Edits to a minibinder against a Bacillales CopG domain protein

The target was a ribbon-helix-helix CopG domain-containing protein from Bacillales.

Target sequence: MKELTFKSYDQFLQFNEHKAMEKAIMKGLQGDELVKFKLEFLQRAKTMWKEYDCDLWIQKHGYVIINVWKDGSGKRKVTRGRPKKLDSEKYLHTVHVRLDEETYRQLTNHCQENQIDVSEAIRVLIKTL

Starting binder sequence: SDEEVEEAKEIVREALKELYGPDAELVIDLEEVDDNFVGTVNLNGTITMDVDLDIPDPADGLPPSLLMRYVDEDGNPVMRIILIDFQN

Predicted structure:
Amino acid sequence: MKELTFKSYDQFLQFNEHKAMEKAIMKGLQGDELVKFKLEFLQRAKTMWKEYDCDLWIQKHGYVIINVWKDGSGKRKVTRGRPKKLDSEKYLHTVHVRLDEETYRQLTNHCQENQIDVSEAIRVLIKTL
Amino acid sequence: SDEEVEEAKEIVREALKELYGPDAELVIDLEEVDDNFVGTVNLNGTITMDVDLDIPDPADGLPPSLLMRYVDEDGNPVMRIILIDFQN
């Protein structure tokens, strides 16, 4: 498994531009189809970088490690049966909290009563601030 | 679904055995959150990693990605992303 260390967004973008070109060539894309594929590939890579808060992590800790695993077996074929959410519908940030038992019970009771998951309950509560 | 969660666990197991070796002891706990599989992995009873597996539509051309956040045995915070380049 190849391991790379990225200290900036620009390094990540350069890596993904090279990767996008390799994929386009393997698909036999040329001309306008190649250009469109590269732009879409890069846009999705930028979205992943943002969703993982990689810029904030680099600011705090200096780098991100990226491993590239080429599964050469051909054994695993992964497909999703449902459409991905639009970027405007995705939740980009995760928070971790510890709750005492009473607070946790109040939260889970609220979720059950309103038939929502914990993340939605927290999002709703934050919007009232 | 439960079937998708078990498939996600298998993907994570295979990736981490490739990274840490076939003898790695992994306790994997995932749930589906939005379009991702999110949870924890315990490695060899020592390191607990926060993980997020994203499996994009194959038509998008991006590989699946496994985000890992943990503190290593030396106390250093680590963010690791495994890009899983399937030959499809």
């Amino acid at each position: 498994m190849k391991e790379l260390t990225f200290k900036s967004y620009d390094q990540f973008l350069q890596f993904n531009e090279h990767k996008a070109m390799e994929k386009a060539i393997m698909k036999g894309l040329q001309g306008d189809e190649l250009v469109k594929f590269k732009l879409e590939f890069l846009q999705r890579a930028k979205t992943m970088w943002k969703e993982y808060d990689c810029d904030l992590w680099i600011q705090k800790h200096g780098y991100v490690i990226i491993n590239v695993w080429k599964d050469g077996s051909g054994k695993r074929k992964v497909t999703r049966g449902r459409p991905k959410k639009l970027d405007s519908e995705k939740y980009l940030h995760t928070v971790h909290v510890r709750l005492d038992e009473e607070t946790y019970r109040q939260l889970t009771n609220h979720c059950q009563e309103n038939q929502i998951d914990v993340s939605e309950a927290i999002r709703v509560l934050i919007k009232t601030l | 679904s439960d079937e998708e969660v078990e498939e996600a666990k298998e993907i994570v197991r295979e990736a981490l055995k490739e990274l840490y070796g076939p003898d790695a002891e992994l306790v994997i706990d995932l749930e589906e959150v939005d379009d991702n599989f999110v949870g924890t992995v315990n490695l060899n009873g020592t390191i607990t990693m926060d993980v997020d597996l994203d499996i994009p539509d194959p038509a998008d051309g991006l590989p699946p990605s496994l985000l890992m956040r943990y503190v290593d045995e030396d106390g250093n915070p680590v963010m690791r992303i495994i890009l899983i380049d399937f030959q499809n």

All structures and binding effects described here were computed, not measured.

Round 1 combined E4→N in the binder's first helix with I55→N in a loop, and computed binding went up. E4 had formed a salt bridge with target R82, and I55 had rested against target V78 and R80, whereas both asparagines only grazed the target. Nearby, binder P56 and P64 gained contacts with target R76, so the benefit may have come from a resettled loop. Both edits were carried into the template, the leading design on which each following round was built.

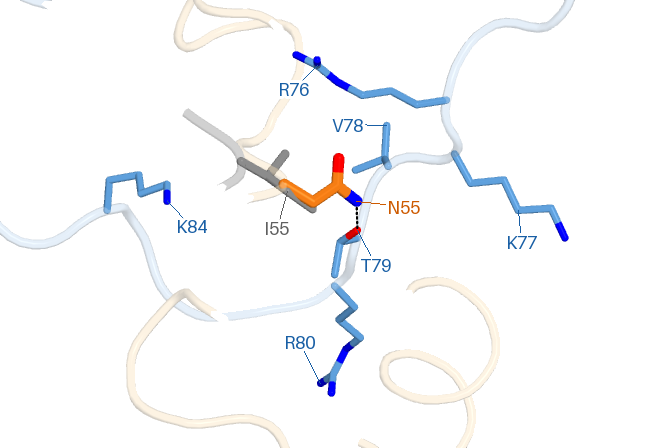
Binder edit I55→N near target R76, V78, T79 and R80, with the old side chain in gray, the new one in orange and target residues in blue. Dashes in these pictures mark polar contacts in a single prediction; the text goes by what most predictions agree on, which may be fewer bonds.

Round 2 made E14→M in the first helix and I82→H in strand 6, giving a poorer predicted binder. M14 lay against target W69 as the glutamate had. H82 kept the isoleucine's contact with target M1 and also reached N67 and W69, while binder L83 lost target M48. A polar ring may have suited this site less than isoleucine did, but the edits were not separated, and neither was kept.

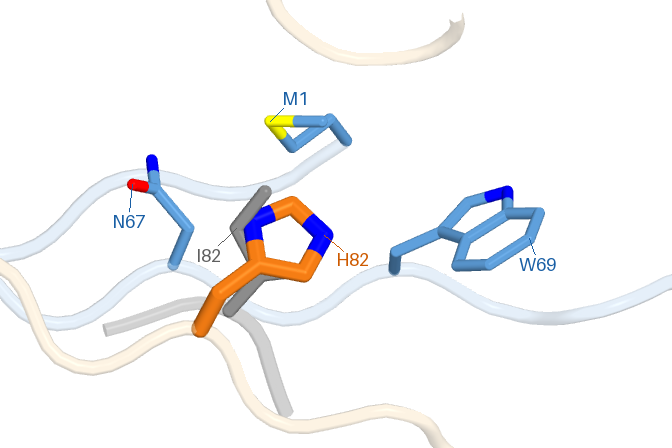
Binder edit I82→H beside target M1, N67 and W69.

In round 3, L67→A in strand 5 was expected to enhance affinity. Both leucine and alanine touched target Y52, but with the smaller residue, binder D52 also settled against that tyrosine and binder N36 hydrogen-bonded to target E51. Removing bulk plausibly let the binder's sheet fit more closely, despite bringing D52 near the similarly charged E51. A67 joined the template.

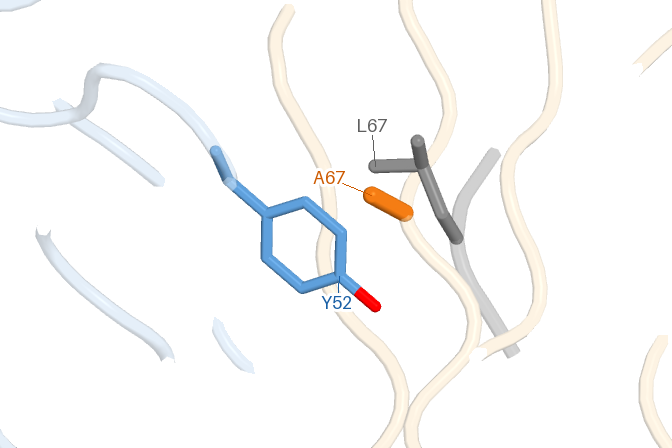
Binder edit L67→A next to target Y52.

Round 4 paired the loop edit P58→E with R80→M in strand 6, and computed binding fell sharply. P58 had only skimmed the target, and E58 found no lasting partner. Binder R80 had formed a salt bridge with target E3, hydrogen-bonded to N67 and lain along I65. Methionine retained only the nonpolar contact with I65. Losing the arginine's polar interactions was the likelier cause, although removing the proline could also have loosened the loop. The template was unchanged.

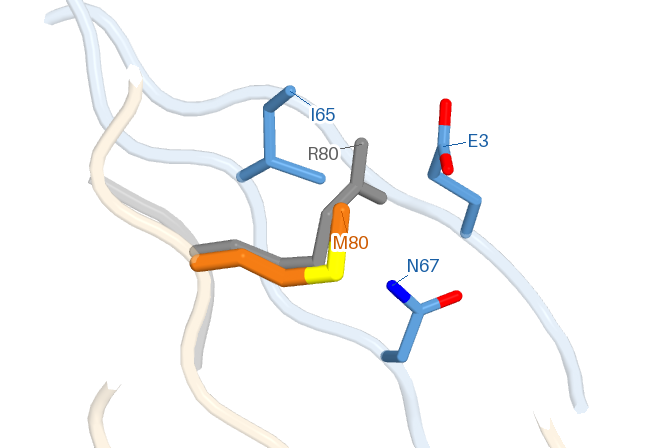
Binder edit R80→M with target E3, I65 and N67.

With N55→Y in a loop and L83→F in strand 6, the round 5 design was less likely to bind, by the model. Y55 exchanged a hydrogen bond to target R76 for contact with V78. F83 preserved the leucine's contacts and extended to target F12 and F15. Elsewhere, however, binder S65 lost its hold on target Y52, and binder D34 its hydrogen bond to target Y91. These losses may have outweighed the added aromatic packing, and both edits were dropped.

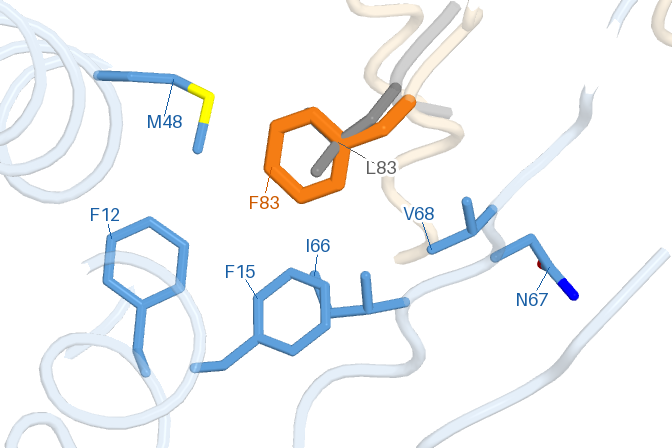
Binder edit L83→F among target F12, F15, M48 and I66.

Round 6 changed adjacent loop residues, D34→Y and D35→R, and produced a far poorer predicted binder. The aspartates had formed salt bridges with target K85 and K90, respectively, along with hydrogen bonds to the target backbone. Neither replacement engaged the target, and the binder shifted position. Removing negative charge and adding an arginine probably made the loop a poor match for this lysine-rich stretch. The template kept its aspartates.

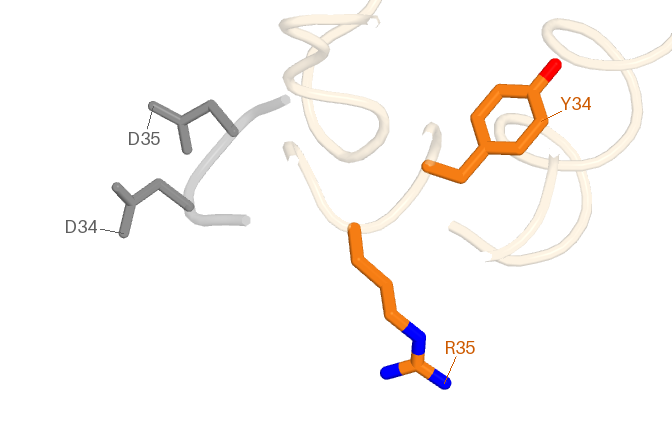
Binder edits D34→Y and D35→R, with the old binder superimposed on the new pose.

In round 7, P77→E in strand 6 lowered computed binding. The proline had sat against the rings of target W57 and H61. Glutamate gained a salt bridge to target K60 and a hydrogen bond to H61 but left W57, and binder M79 lost its backbone hydrogen bond to target I65. The new polar contacts apparently did not repay the disturbed packing and strand pairing, so P77 stayed.

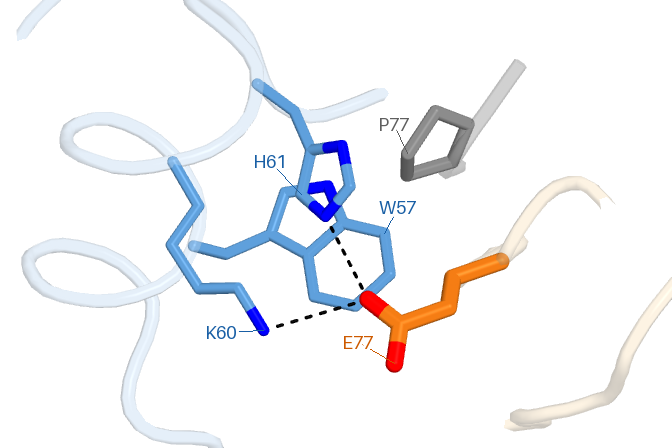
Binder edit P77→E near target W57, K60 and H61.

Round 8 introduced P63→F in a loop and P64→G at the start of strand 5, yielding a better predicted binder. Neither proline had held a persistent contact in the template. F63 lay against F41, R44 and A45 on a target helix, with a backbone hydrogen bond to R44, and binder L62 gained target F37 and E40. Binder D34 meanwhile let go of target K85 and Y91. G64 had no partner, but its flexibility may have helped the loop bury nonpolar surface against the helix. Both edits entered the template.

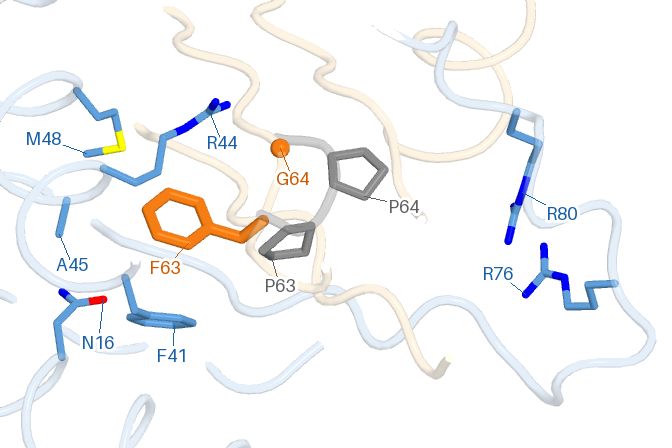
Binder edits P63→F and P64→G, with target residues including F41, R44, A45 and M48.

Round 9 tested G61→Q in that loop with I82→Q in strand 6, and the model rated the design much less likely to bind. G61 had lightly brushed target K23, K27 and F37, and I82 had contacted target M1. The variant could not be placed reliably on the target, so no new contacts could explain the result. Crowding at the glycine site and loss of a nonpolar strand residue were both possible causes. Neither edit was retained.

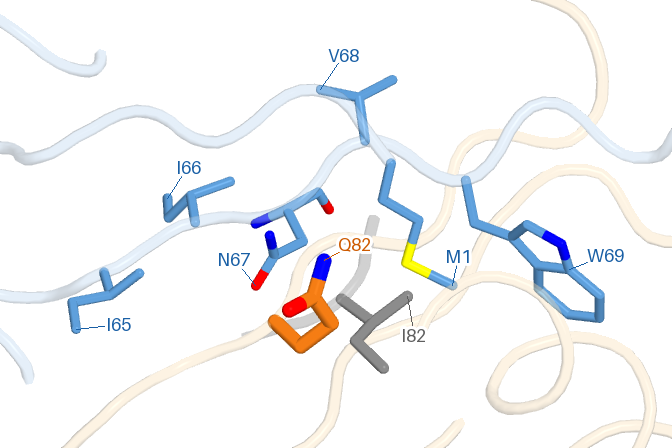
Binder edit I82→Q near target M1, N67 and W69, with the variant superimposed on the earlier design's pose.

The edit in round 10, I81→W in strand 6, was expected to reduce affinity. Isoleucine had fitted among target M48, Y52 and V64. Tryptophan kept the backbone pairing with target I65 and N67 and spread to F12, W49, C54 and I66, but binder D52 and S65 lost their backbone hydrogen bonds to target Y52. The large ring seemed to gain its contacts at the expense of the neighboring strands, and I81 remained.

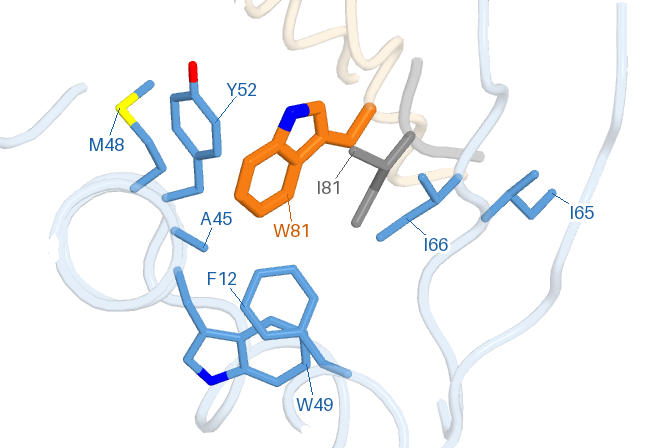
Binder edit I81→W among target F12, M48, W49, Y52 and I66.

Round 11 combined the reversion N4→E with Q87→D near the C-terminus, and computed binding stayed about level. E4 recovered its salt bridge to target R82. D87 formed another with target K70, replacing the glutamine's contacts with K70 and D71. Such charge pairs may have added little because water competes for them. The result also hinted that position 4 had mattered little in round 1. The template stood.

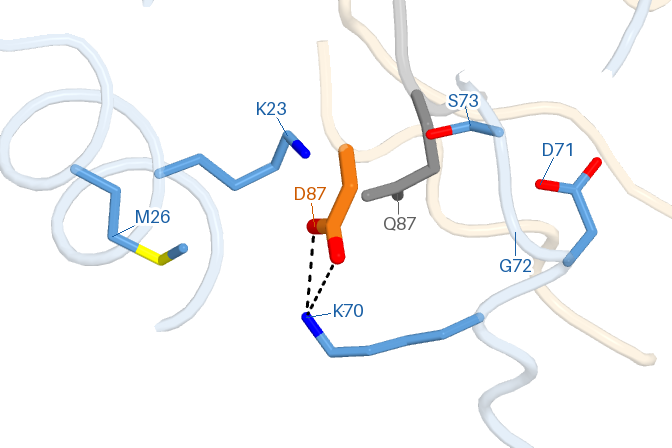
Binder edit Q87→D near target K23, K70 and D71.

In round 12, D52→E in strand 4 and M79→Q in strand 6 made a poorer predicted binder. E52 still touched target Y52 and gained a hydrogen bond to T94, but it lost the backbone hydrogen bond to Y52 and sat near the negative charge of target E51. Q79 gave up target V64 while hydrogen-bonding to the Y52 backbone. Charge repulsion or weaker nonpolar packing could each have been responsible, and both edits were discarded.

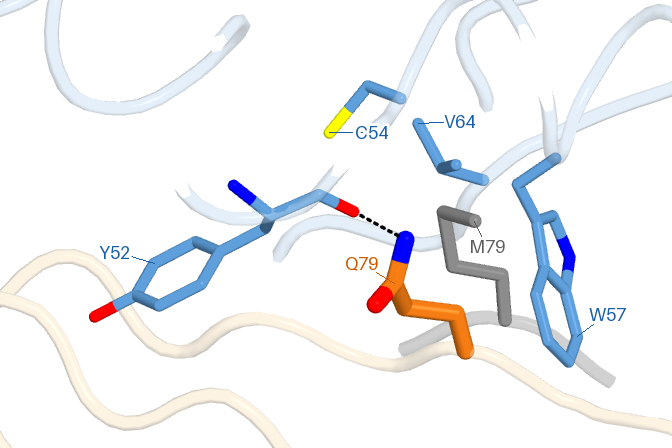
Binder edit M79→Q with target Y52, C54, W57 and V64.

Round 13 made the loop edit P56→E, which was expected to leave affinity about the same. The proline had no consistent partner, whereas glutamate formed a salt bridge with target K90. A pairing between two flexible side chains may have been worth too little to matter, and the template kept P56.

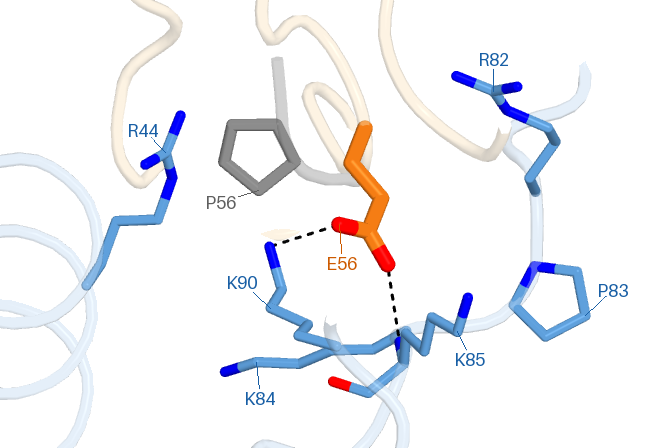
Binder edit P56→E near target R82, K84, K85 and K90.

After E18→S in the first helix and N88→I at the C-terminus, the round 14 design was about as likely to bind as the template, by the model. Serine held the contact with target W69 but no longer reached M1. I88 just brushed target K27, where asparagine had been unengaged. Neither side chain appeared to contribute much, and the edits were not adopted.

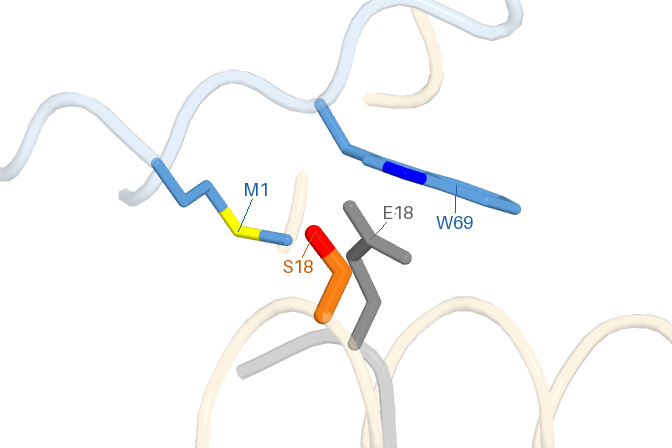
Binder edit E18→S beside target M1 and W69.

Round 15 tried L83→F alone, and computed binding hardly moved. The backbone pairing with target N67 and W69 persisted, while the side chain traded target M48 and I66 for F15, K19, F41 and V68. The site thus seemed to accept either hydrophobic residue. This cast suspicion on N55→Y in round 5, although the template and the ring's contacts had differed there. L83 was retained.

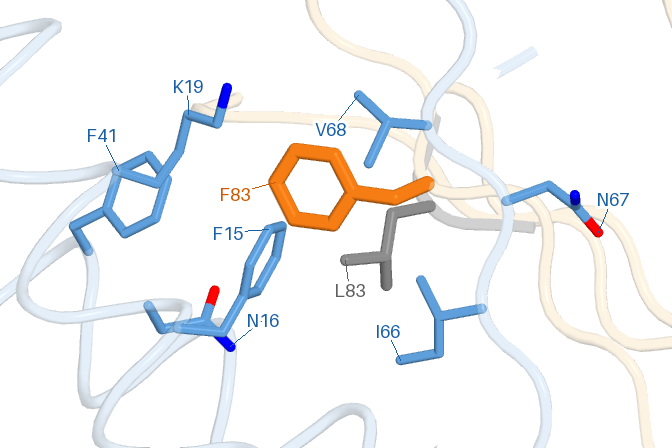
Binder edit L83→F among target F15, K19, F41 and V68.

Round 16 joined A67→P in strand 5 with M79→Y in strand 6, a pair expected to reduce affinity greatly. P67 still touched target Y52, and Y79 kept the methionine's contacts while adding packing and a hydrogen bond with Y52. However, binder D52 and S65 lost their backbone hydrogen bonds to that residue. Proline lacks an amide hydrogen and fits poorly within a sheet, so distortion of strand 5 was a reasonable explanation, though the new tyrosine could not be excluded. Both edits were rejected.

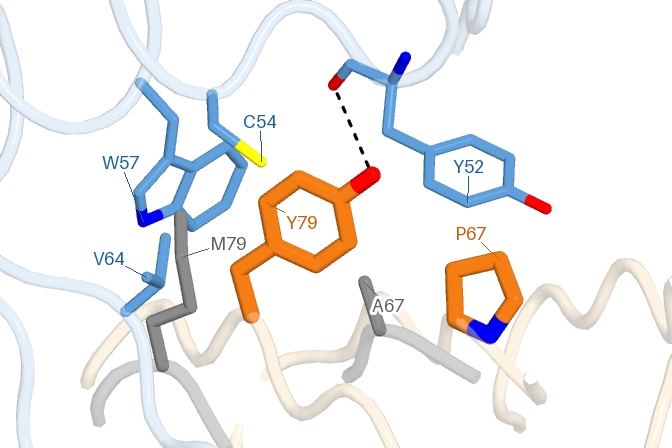
Binder edits M79→Y and A67→P with target Y52, C54, W57 and V64.

In round 17, M79→F gave a predicted binder comparable to the template. Phenylalanine maintained the contacts with target W57 and V64 and the backbone bond to I65, and added Y52 and C54, while binder R69 lost target W57. Tolerance of a ring here pointed toward the proline as the problem in round 16, although the tyrosine hydroxyl was not tested separately. M79 stayed.

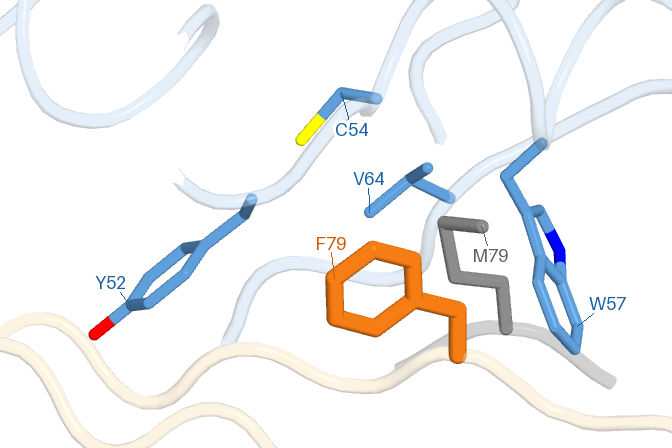
Binder edit M79→F with target Y52, C54, W57 and V64.

Round 18 made R69→N in strand 5, with little effect on computed binding. Arginine had hydrogen-bonded to the backbone of target Y52 and leaned on W57, whereas the shorter asparagine scarcely reached W57. Those contacts were apparently dispensable, but with no gain the template was left as it was.

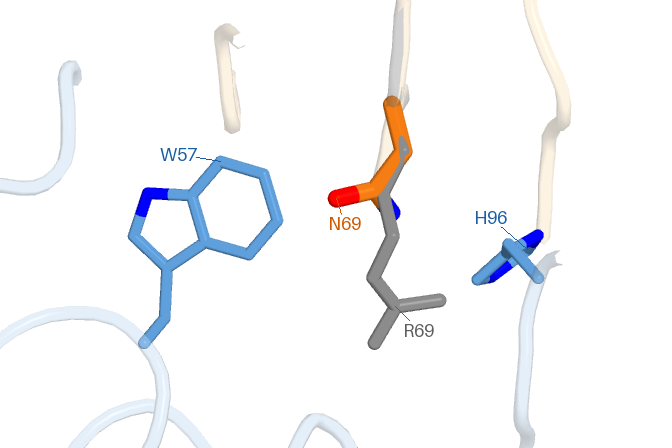
Binder edit R69→N near target W57 and H96, with the old binder superimposed on the new pose.

In round 19, E7→D in the first helix left the design about equally likely to bind, by the model. Glutamate had made no sustained contact, and aspartate touched target V78. The edit preserved the charge, and a small acidic group probably gained little from meeting a valine. It was not carried forward.

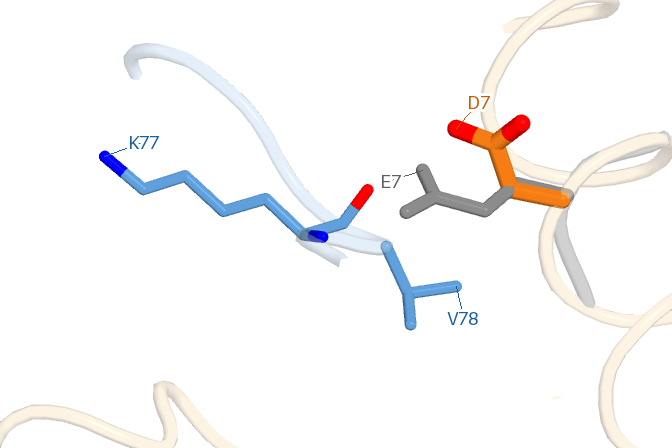
Binder edit E7→D near target K77 and V78, with the old binder superimposed on the new pose.

The best design overall was the template from round 8, carrying E4→N, I55→N, P63→F, P64→G and L67→A. It was a far better predicted binder than the starting design, and its interface was modelled with confidence.

Final binder sequence: SDENVEEAKEIVREALKELYGPDAELVIDLEEVDDNFVGTVNLNGTITMDVDLDNPDPADGLFGSLAMRYVDEDGNPVMRIILIDFQN

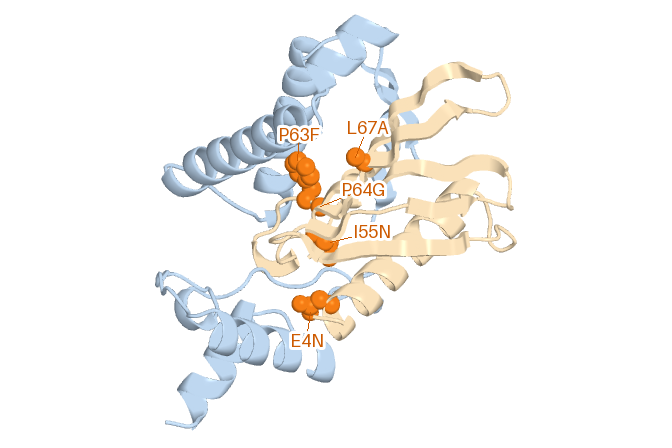
The final complex, with the target in pale blue, the binder in pale orange and side chains that differ from the start as orange spheres.

Overall, the predictions favored a binder strand that paired, through the backbone of M79, I81, L83 and D85, with target I65, N67, W69 and D71. Along it, they favored proline at binder position 77 against target W57, methionine or phenylalanine at 79, isoleucine over tryptophan at 81, and leucine or phenylalanine at 83. Paired edits suggested keeping binder I82 nonpolar and binder R80 opposite target E3. Binder D85 bridged target K19 and K23 but was never varied. Beside the strand, the predictions favored a small alanine at binder position 67, with D52 and S65 hydrogen-bonded to target Y52, and the hydrophobic binder residues L62 and F63, followed by glycine, against the target helix bearing F41 and R44.

The changes to avoid were glutamate at binder position 77, excess bulk at 81 and, on the evidence of paired edits only, proline at 67, glutamine at 61 and replacement of the aspartates at 34 and 35. Added salt bridges at the margins brought no predicted gain, and wider side-chain contacts did not help when the strand pairing or the backbone hydrogen bonds to target Y52 gave way.